# Study Guide: An Antibody Fv on an MmgE/PrpD Family Protein

## The covered surface

The binder, an antibody Fv, covers a patch where two helices flank a short loop on an MmgE/PrpD family protein from the Sinorhizobium/Ensifer group. The sequence shown may be one domain of that protein.

Target: MHGISAEMVAVLTDAEIDMLRRVFEAICIEYDIPREGTRAEHLARFLMAAFSGSLSTEKSLLAAAHSFYLHHIADP

Starting design: VH: EVQLQQSGPELVKPGASVKISCKASGYTFSVFVMNWVKQSHGKSLEWIGDILPFVDLISYNQKFKARATLTVDKSSSTAYMELRSLTSEDSAVYYCVKSDYDGSDFTGMDVWGTGTTVTVSS VL: DIVMTQSPASLAVSLGQRATISCRASKSLSEKESKGIHWYQQKPGQPPKLLIYLASNLASGVPVRFSGSGSGTDFTLNIHPVEEEDVATYYCQHDYDDLVTFGSGTKLEIK

The predicted pose of the binder on its target:
Amino acid sequence: MHGISAEMVAVLTDAEIDMLRRVFEAICIEYDIPREGTRAEHLARFLMAAFSGSLSTEKSLLAAAHSFYLHHIADP
Amino acid sequence: EVQLQQSGPELVKPGASVKISCKASGYTFSVFVMNWVKQSHGKSLEWIGDILPFVDLISYNQKFKARATLTVDKSSSTAYMELRSLTSEDSAVYYCVKSDYDGSDFTGMDVWGTGTTVTVSS
Amino acid sequence: DIVMTQSPASLAVSLGQRATISCRASKSLSEKESKGIHWYQQKPGQPPKLLIYLASNLASGVPVRFSGSGSGTDFTLNIHPVEEEDVATYYCQHDYDDLVTFGSGTKLEIK
């Protein structure tokens, strides 16, 4: 899985890693983010912040990431 | 403004099915989790399940999993909840409810639908 | 599954005083799990309205006289000062890991 550091992997279960990888790949596909590089690293950090915070499920992580990338433009 | 308009009341017989609609407006339908919640008269709320329309990713409360089906029609921004094999215990008000997010944080089930009363007559 | 037990089932409070509503988890919640606690207000004939999310944050437009706190097994909604418009039923919710449960509700009345 691209974009997740060895530090992050050390504190996650295999199931959590698999979940984060699925979300990461789905968002990369949706928003045409290359799986390596600065944009991928930002997405990985976003997902880790969300998972370390209040989100615990694939569905919630997808929703938060999708909302952020779609609606990152100015709040009315 | 964000609104969730539900279909009207249903009077059904035991053993039948009901399909409730929830039409969303005022936000991008595909990106937010839609929840379904049951409220029996004089009783607490029960979560039925949720769906993320973008990918049709669905989770169910185990109590409802065998009898409930959540679907969406993205082109009409409408969510559906079908409940089968109805009994009198299914008589309740059913809500669709939007979850919200601010950056990487969940900020609650913030918009509730108008509610649909289902009455299962014996 | 985690059962959320609310107490009291009903509460009568004088105007201007403090109302305290408790929600107890059937298992001790980790720090992350504790963030999954939310509070709702429901007036008769209306859908529930979000008051508090992530245990302690006020939802948009909610007066500062509402507050939430707690960790582990014990979570509290406080209303101070209580006003007439606060007559309602209050529900706690726990939402974590595709498991969503609600407390049984607490009716608040004015003495």

Residues marked H: or L: belong to the binder's heavy or light chain; unmarked residues belong to the target. Numbering runs sequentially along each chain.

One helix contributes Phe46, Ala49, Ala50 and Phe51. The loop runs from Gly53 to Thr57. The next helix presents Lys59, Leu62, Ala63 and His66, so the patch is mostly greasy with a positive charge in its middle. In the starting design, H:Asp50 and L:Asp98 both form salt bridges with Lys59, while H:Leu52 lies against Lys59, Leu62 and Ala63. Every pose here, and every gain, loss or tie, is a computer's estimate, not a measurement.

Each trial makes one change to the current lead, which at first is the starting design.

## Around the loop: H3, L1 and H2

Trial 1. Can I order H:Asp105 to Ser, in CDR-H3, without worrying about losing binding?

Result: Yes, binding is predicted to hold steady. The current lead stays as it was. H:Asp105 makes only slight contact with Ser54, and so does the serine. With so little resting on this side chain, losing its negative charge probably costs little.

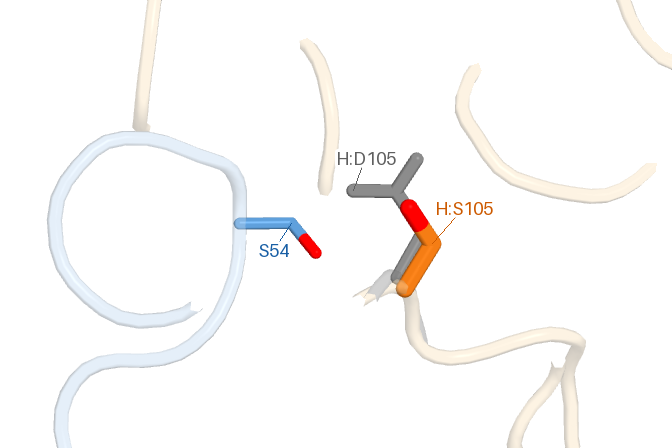
Close-up of H:Asp105 to Ser near target Ser54, with the old side chain gray, the new one orange and the target's residues blue. In every panel, a dashed line is a polar contact in that particular model; the text goes by what most predictions agree on, which may be fewer bonds.

Trial 2. If it isn't too much trouble, could you let me know whether L:Lys32 to Met, in CDR-L1, is likely to hurt the interaction with the target?

Result: Yes, it likely hurts it, and the predicted drop is large. The change is not kept. The lysine side chain hydrogen-bonds to the backbone of Phe51 and Leu55 and also rests on Ser56. Methionine is of similar length but has no charge and cannot replace those hydrogen bonds, which probably matters here. The model gives no reliable placement for the variant, so its new contacts are unknown.

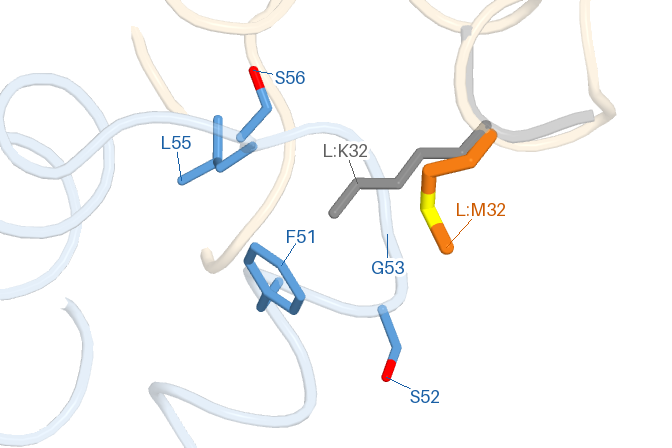
Close-up of L:Lys32 to Met, the variant laid onto the earlier design's pose, with target Phe51, Ser52, Gly53, Leu55 and Ser56.

Trial 3. Is H:Leu57 to Arg, in CDR-H2, deleterious to binding of the target?

Result: Yes, deleterious, by a wide predicted margin. The current lead keeps its leucine. H:Leu57 lies against Glu58 and Lys59. Arginine brings a positive charge close to Lys59, a plausible source of repulsion, although Glu58 could partly offset it. Since the variant has no trustworthy pose, the contacts cannot settle the matter.

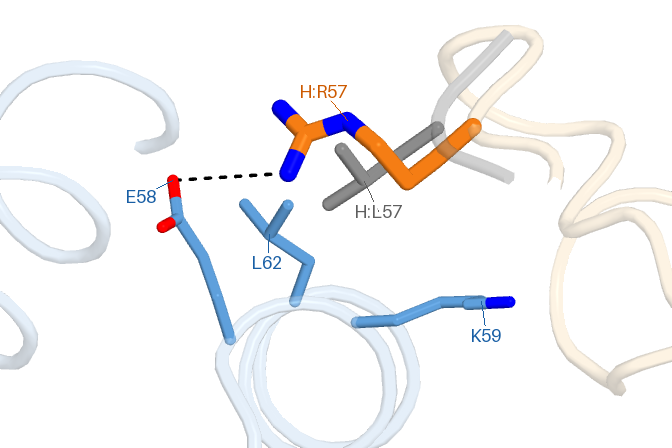
Close-up of H:Leu57 to Arg with target Glu58, Lys59 and Leu62.

## H1 and the light chain

Trial 4. Can I order H:Val33 to Ile, in CDR-H1, without worrying about losing binding?

Result: Yes, binding should improve, according to the prediction. The isoleucine design becomes the current lead. Valine touches Lys59; isoleucine keeps that contact and adds Ala63. One more carbon probably fills a little more greasy space. H:Leu57 loses its contact with Glu58, evidently an affordable price in the model.

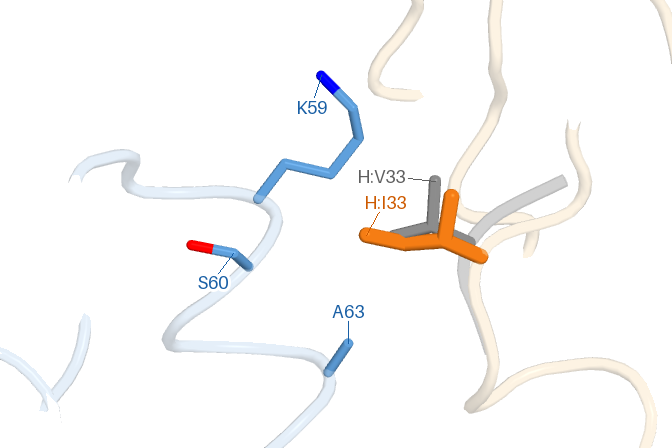
Close-up of H:Val33 to Ile with target Lys59, Ser60 and Ala63.

Trial 5. Could you let me know whether L:Lys35 to Asn, in CDR-L1, is likely to hurt the interaction with the target?

Result: Yes, it likely hurts it; the model ranks the variant worse. The current lead is unchanged. Both the lysine and the asparagine rest on Ser54, so the listed contacts don't explain the drop. Asparagine is shorter and uncharged, but whether either property is responsible remains open.

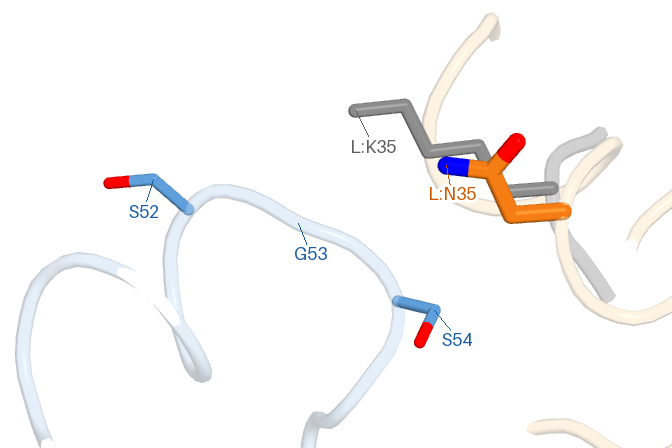
Close-up of L:Lys35 to Asn with target Ser52, Gly53 and Ser54.

Trial 6. Is L:Tyr96 to Ser, in CDR-L3, deleterious to binding of the target?

Result: Yes, it is predicted to be deleterious, and the tyrosine stays. L:Tyr96 lays its ring against Ser56, whereas serine hardly reaches it. The neighbors shift too: L:Lys32 loses its hydrogen bond to the backbone of Leu55, and L:Asp97 swaps a hydrogen bond from its own backbone for one from its side chain, still to Ser56. Losing a large aromatic side chain probably leaves the loop less well supported.

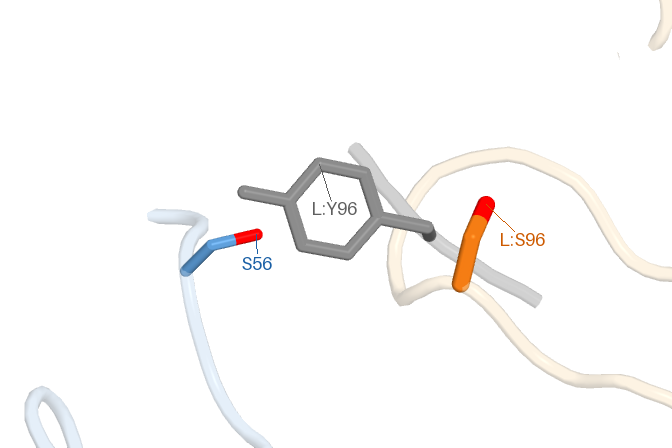
Close-up of L:Tyr96 to Ser with target Ser56.

Trial 7. Can I order L:Asp97 to Ala, in CDR-L3, without worrying about losing binding?

Result: Yes, binding should hold steady in the model, so the current lead does not change. L:Asp97 reaches Ser56 through a backbone hydrogen bond, and alanine has the same one. That probably explains why the side chain is dispensable. L:Asp98 no longer rests on Thr57, with no clear predicted penalty.

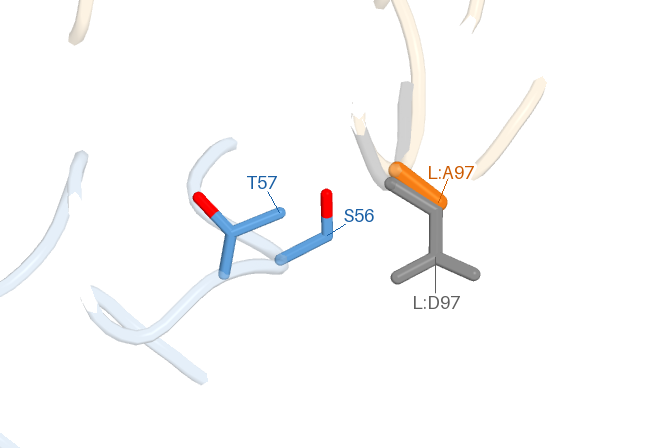
Close-up of L:Asp97 to Ala with target Ser56 and Thr57.

## H2 and H3 against the helices

Trial 8. Could you tell me whether H:Leu52 to Ile, in CDR-H2, is likely to hurt the interaction with the target?

Result: Yes, it likely hurts it, and the predicted loss is large. Leucine remains in the current lead, set against Lys59, Leu62 and Ala63. Isoleucine is equally greasy and equally large, but it branches closer to the backbone, so shape is the likelier culprit. The model offers no dependable pose to confirm that.

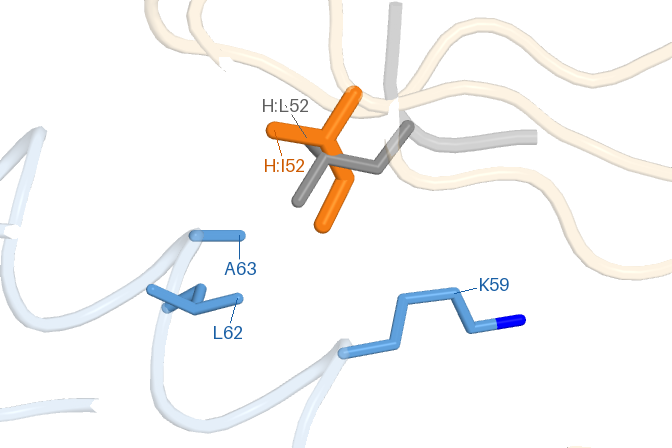
Close-up of H:Leu52 to Ile with target Lys59, Leu62 and Ala63.

Trial 9. Is H:Leu52 to Asp, at the same position, deleterious to binding of the target?

Result: Yes, deleterious, again with a large predicted drop. The current lead still carries leucine. An acid might seem a good partner for Lys59, but this one would also replace a greasy side chain beside Leu62 and Ala63. That mismatch is a reasonable inference, though here too the variant's pose is unreliable.

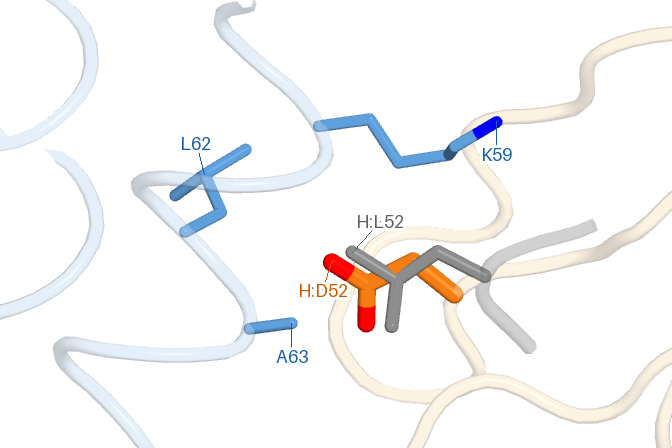
Close-up of H:Leu52 to Asp with target Lys59, Leu62 and Ala63.

Trial 10. Can I order H:Ser104 to Pro, in CDR-H3, without worrying about losing binding?

Result: Yes, binding should improve, by the model's estimate. The proline design becomes the current lead. Serine sits on Phe46 and Ala50; proline touches both and adds Ala49. Its larger, less polar side chain probably suits this greasy stretch of helix better.

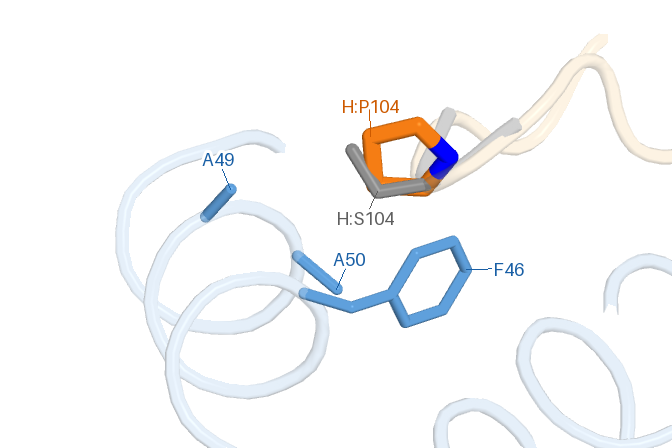
Close-up of H:Ser104 to Pro with target Phe46, Ala49 and Ala50.

Trial 11. Could you let me know whether H:Ser59 to Glu, in CDR-H2, is likely to hurt the interaction with the target?

Result: Yes, it likely hurts it, as the variant is predicted to be worse. Serine stays. It hydrogen-bonds to Lys59, while glutamate makes only glancing contact with that lysine despite its opposite charge. The longer side chain probably fits less well here, so a favorable charge on paper does not guarantee a contact.

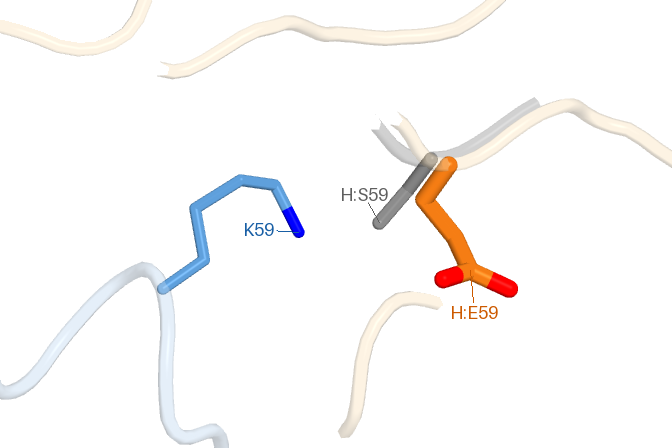
Close-up of H:Ser59 to Glu with target Lys59.

Trial 12. Is H:Val55 to Tyr, in CDR-H2, deleterious to binding of the target?

Result: No; it is predicted to be advantageous. The tyrosine design becomes the current lead. Valine only brushes Leu62. Tyrosine lies against Leu62 and His66 and hydrogen-bonds to His66. A large side chain that is both aromatic and able to hydrogen-bond seems to suit this greasy and polar pair. In exchange, H:Val31 gives up Leu70 and H:Leu52 gives up Leu62.

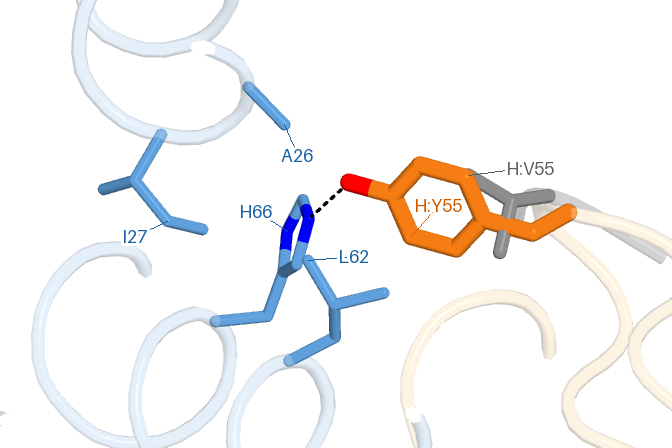
Close-up of H:Val55 to Tyr with target Ala26, Ile27, Leu62 and His66.

Trial 13. Can I order H:Leu52 to Gln without worrying about losing binding?

Result: No, binding likely drops, and the current lead keeps leucine. In this lead H:Leu52 touches Lys59 and Ala63; glutamine holds only Lys59. The hydrogen bonds from H:Tyr55 to His66 and from the backbone of H:Phe106 to Ser54 also vanish. Glutamine's polar end is probably a poor match for Ala63.

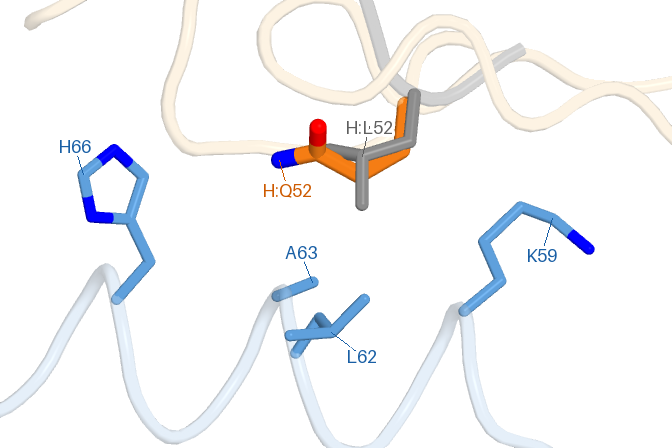
Close-up of H:Leu52 to Gln with target Lys59, Leu62, Ala63 and His66.

Trial 14. Could you let me know whether H:Tyr55 to Met is likely to hurt the interaction with the target?

Result: Yes, it likely hurts it, with a large predicted loss. Tyrosine stays. Methionine still covers Leu62 but loses both the packing and the hydrogen bond to His66. H:Val31, H:Asp50 and H:Leu52 each gain a contact, which does not rescue the variant. Grease alone is probably not enough beside His66.

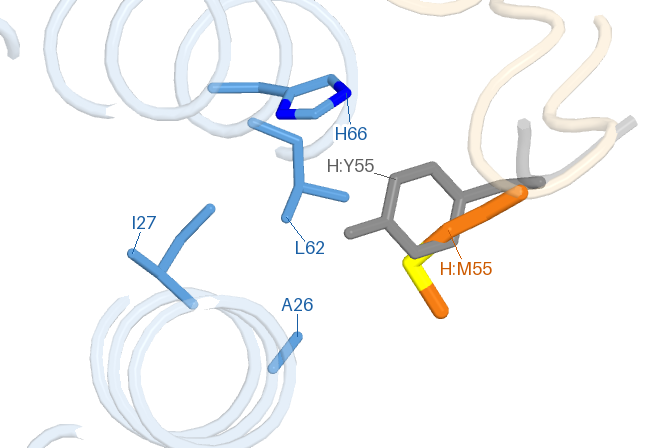
Close-up of H:Tyr55 to Met with target Ala26, Ile27, Leu62 and His66.

## H3 and L3 at the loop

Trial 15. Is H:Phe106 to Tyr, in CDR-H3, deleterious to binding of the target?

Result: No, it is predicted to be neutral, and the current lead is unchanged. H:Phe106 gives Ser54 a backbone hydrogen bond. With tyrosine that bond is gone, leaving light contact with Ser54 and Leu55. The contacts alone would suggest a loss, so they don't explain the tie.

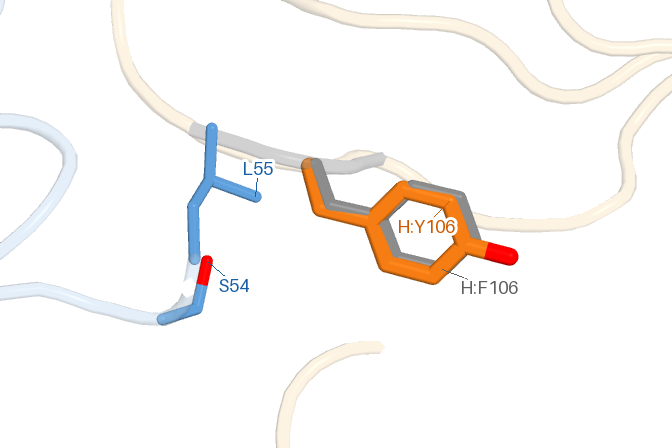
Close-up of H:Phe106 to Tyr with target Ser54 and Leu55.

Trial 16. Can I order L:Asp97 to Arg without worrying about losing binding?

Result: Yes, binding should hold steady, by prediction, and the current lead stays in place. As with alanine, the backbone hydrogen bond to Ser56 survives and L:Asp98 loses its contact with Thr57. Even reversing the charge changes little, probably because the backbone makes the key contact.

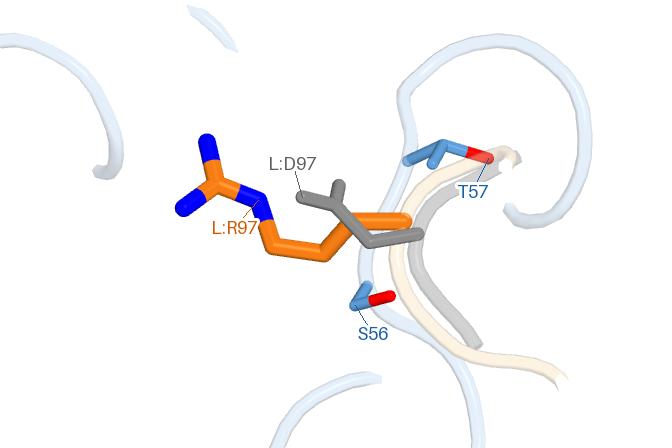
Close-up of L:Asp97 to Arg with target Ser56 and Thr57.

## The final design

The overall best is the lead from trial 12, which carries H:Val33 to Ile, H:Ser104 to Pro and H:Val55 to Tyr. It is predicted to be far better than the starting design, and its modelled pose is confident. Whether it really binds is unknown.

Final design: VH: EVQLQQSGPELVKPGASVKISCKASGYTFSVFIMNWVKQSHGKSLEWIGDILPFYDLISYNQKFKARATLTVDKSSSTAYMELRSLTSEDSAVYYCVKSDYDGPDFTGMDVWGTGTTVTVSS VL: DIVMTQSPASLAVSLGQRATISCRASKSLSEKESKGIHWYQQKPGQPPKLLIYLASNLASGVPVRFSGSGSGTDFTLNIHPVEEEDVATYYCQHDYDDLVTFGSGTKLEIK

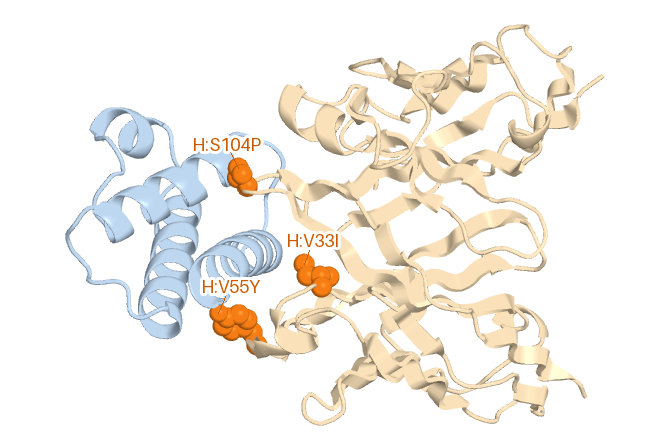
The whole final complex, with the target pale blue, the binder pale orange and the side chains that differ from the start shown as orange spheres.

## What this target wants from a binder

The predictions favor a greasy, closely shaped surface over the helices. At H:52 that means leucine: isoleucine, aspartate and glutamine all rank lower. At H:33 isoleucine is preferred to valine, so the same residue can suit one position and fail at another. Proline at H:104 is favored over serine against Phe46, Ala49 and Ala50.

Beside Leu62 and His66, H:55 favors tyrosine, which combines an aromatic ring with hydrogen bonding; valine and methionine both fall short. Around Lys59, the predictions favor keeping the small serine at H:59 and avoiding arginine at H:57. H:Asp50 and L:Asp98 make salt bridges there, but neither was varied, so their importance is untested.

At the loop, L:32 favors a lysine that can reach backbone groups, and L:96 favors a tyrosine against Ser56. Lysine is also preferred to asparagine at L:35, for reasons the contacts leave unclear. Positions H:105, H:106 and L:97 tolerate the changes tried, so they offer room to adjust other properties, with little predicted gain in binding.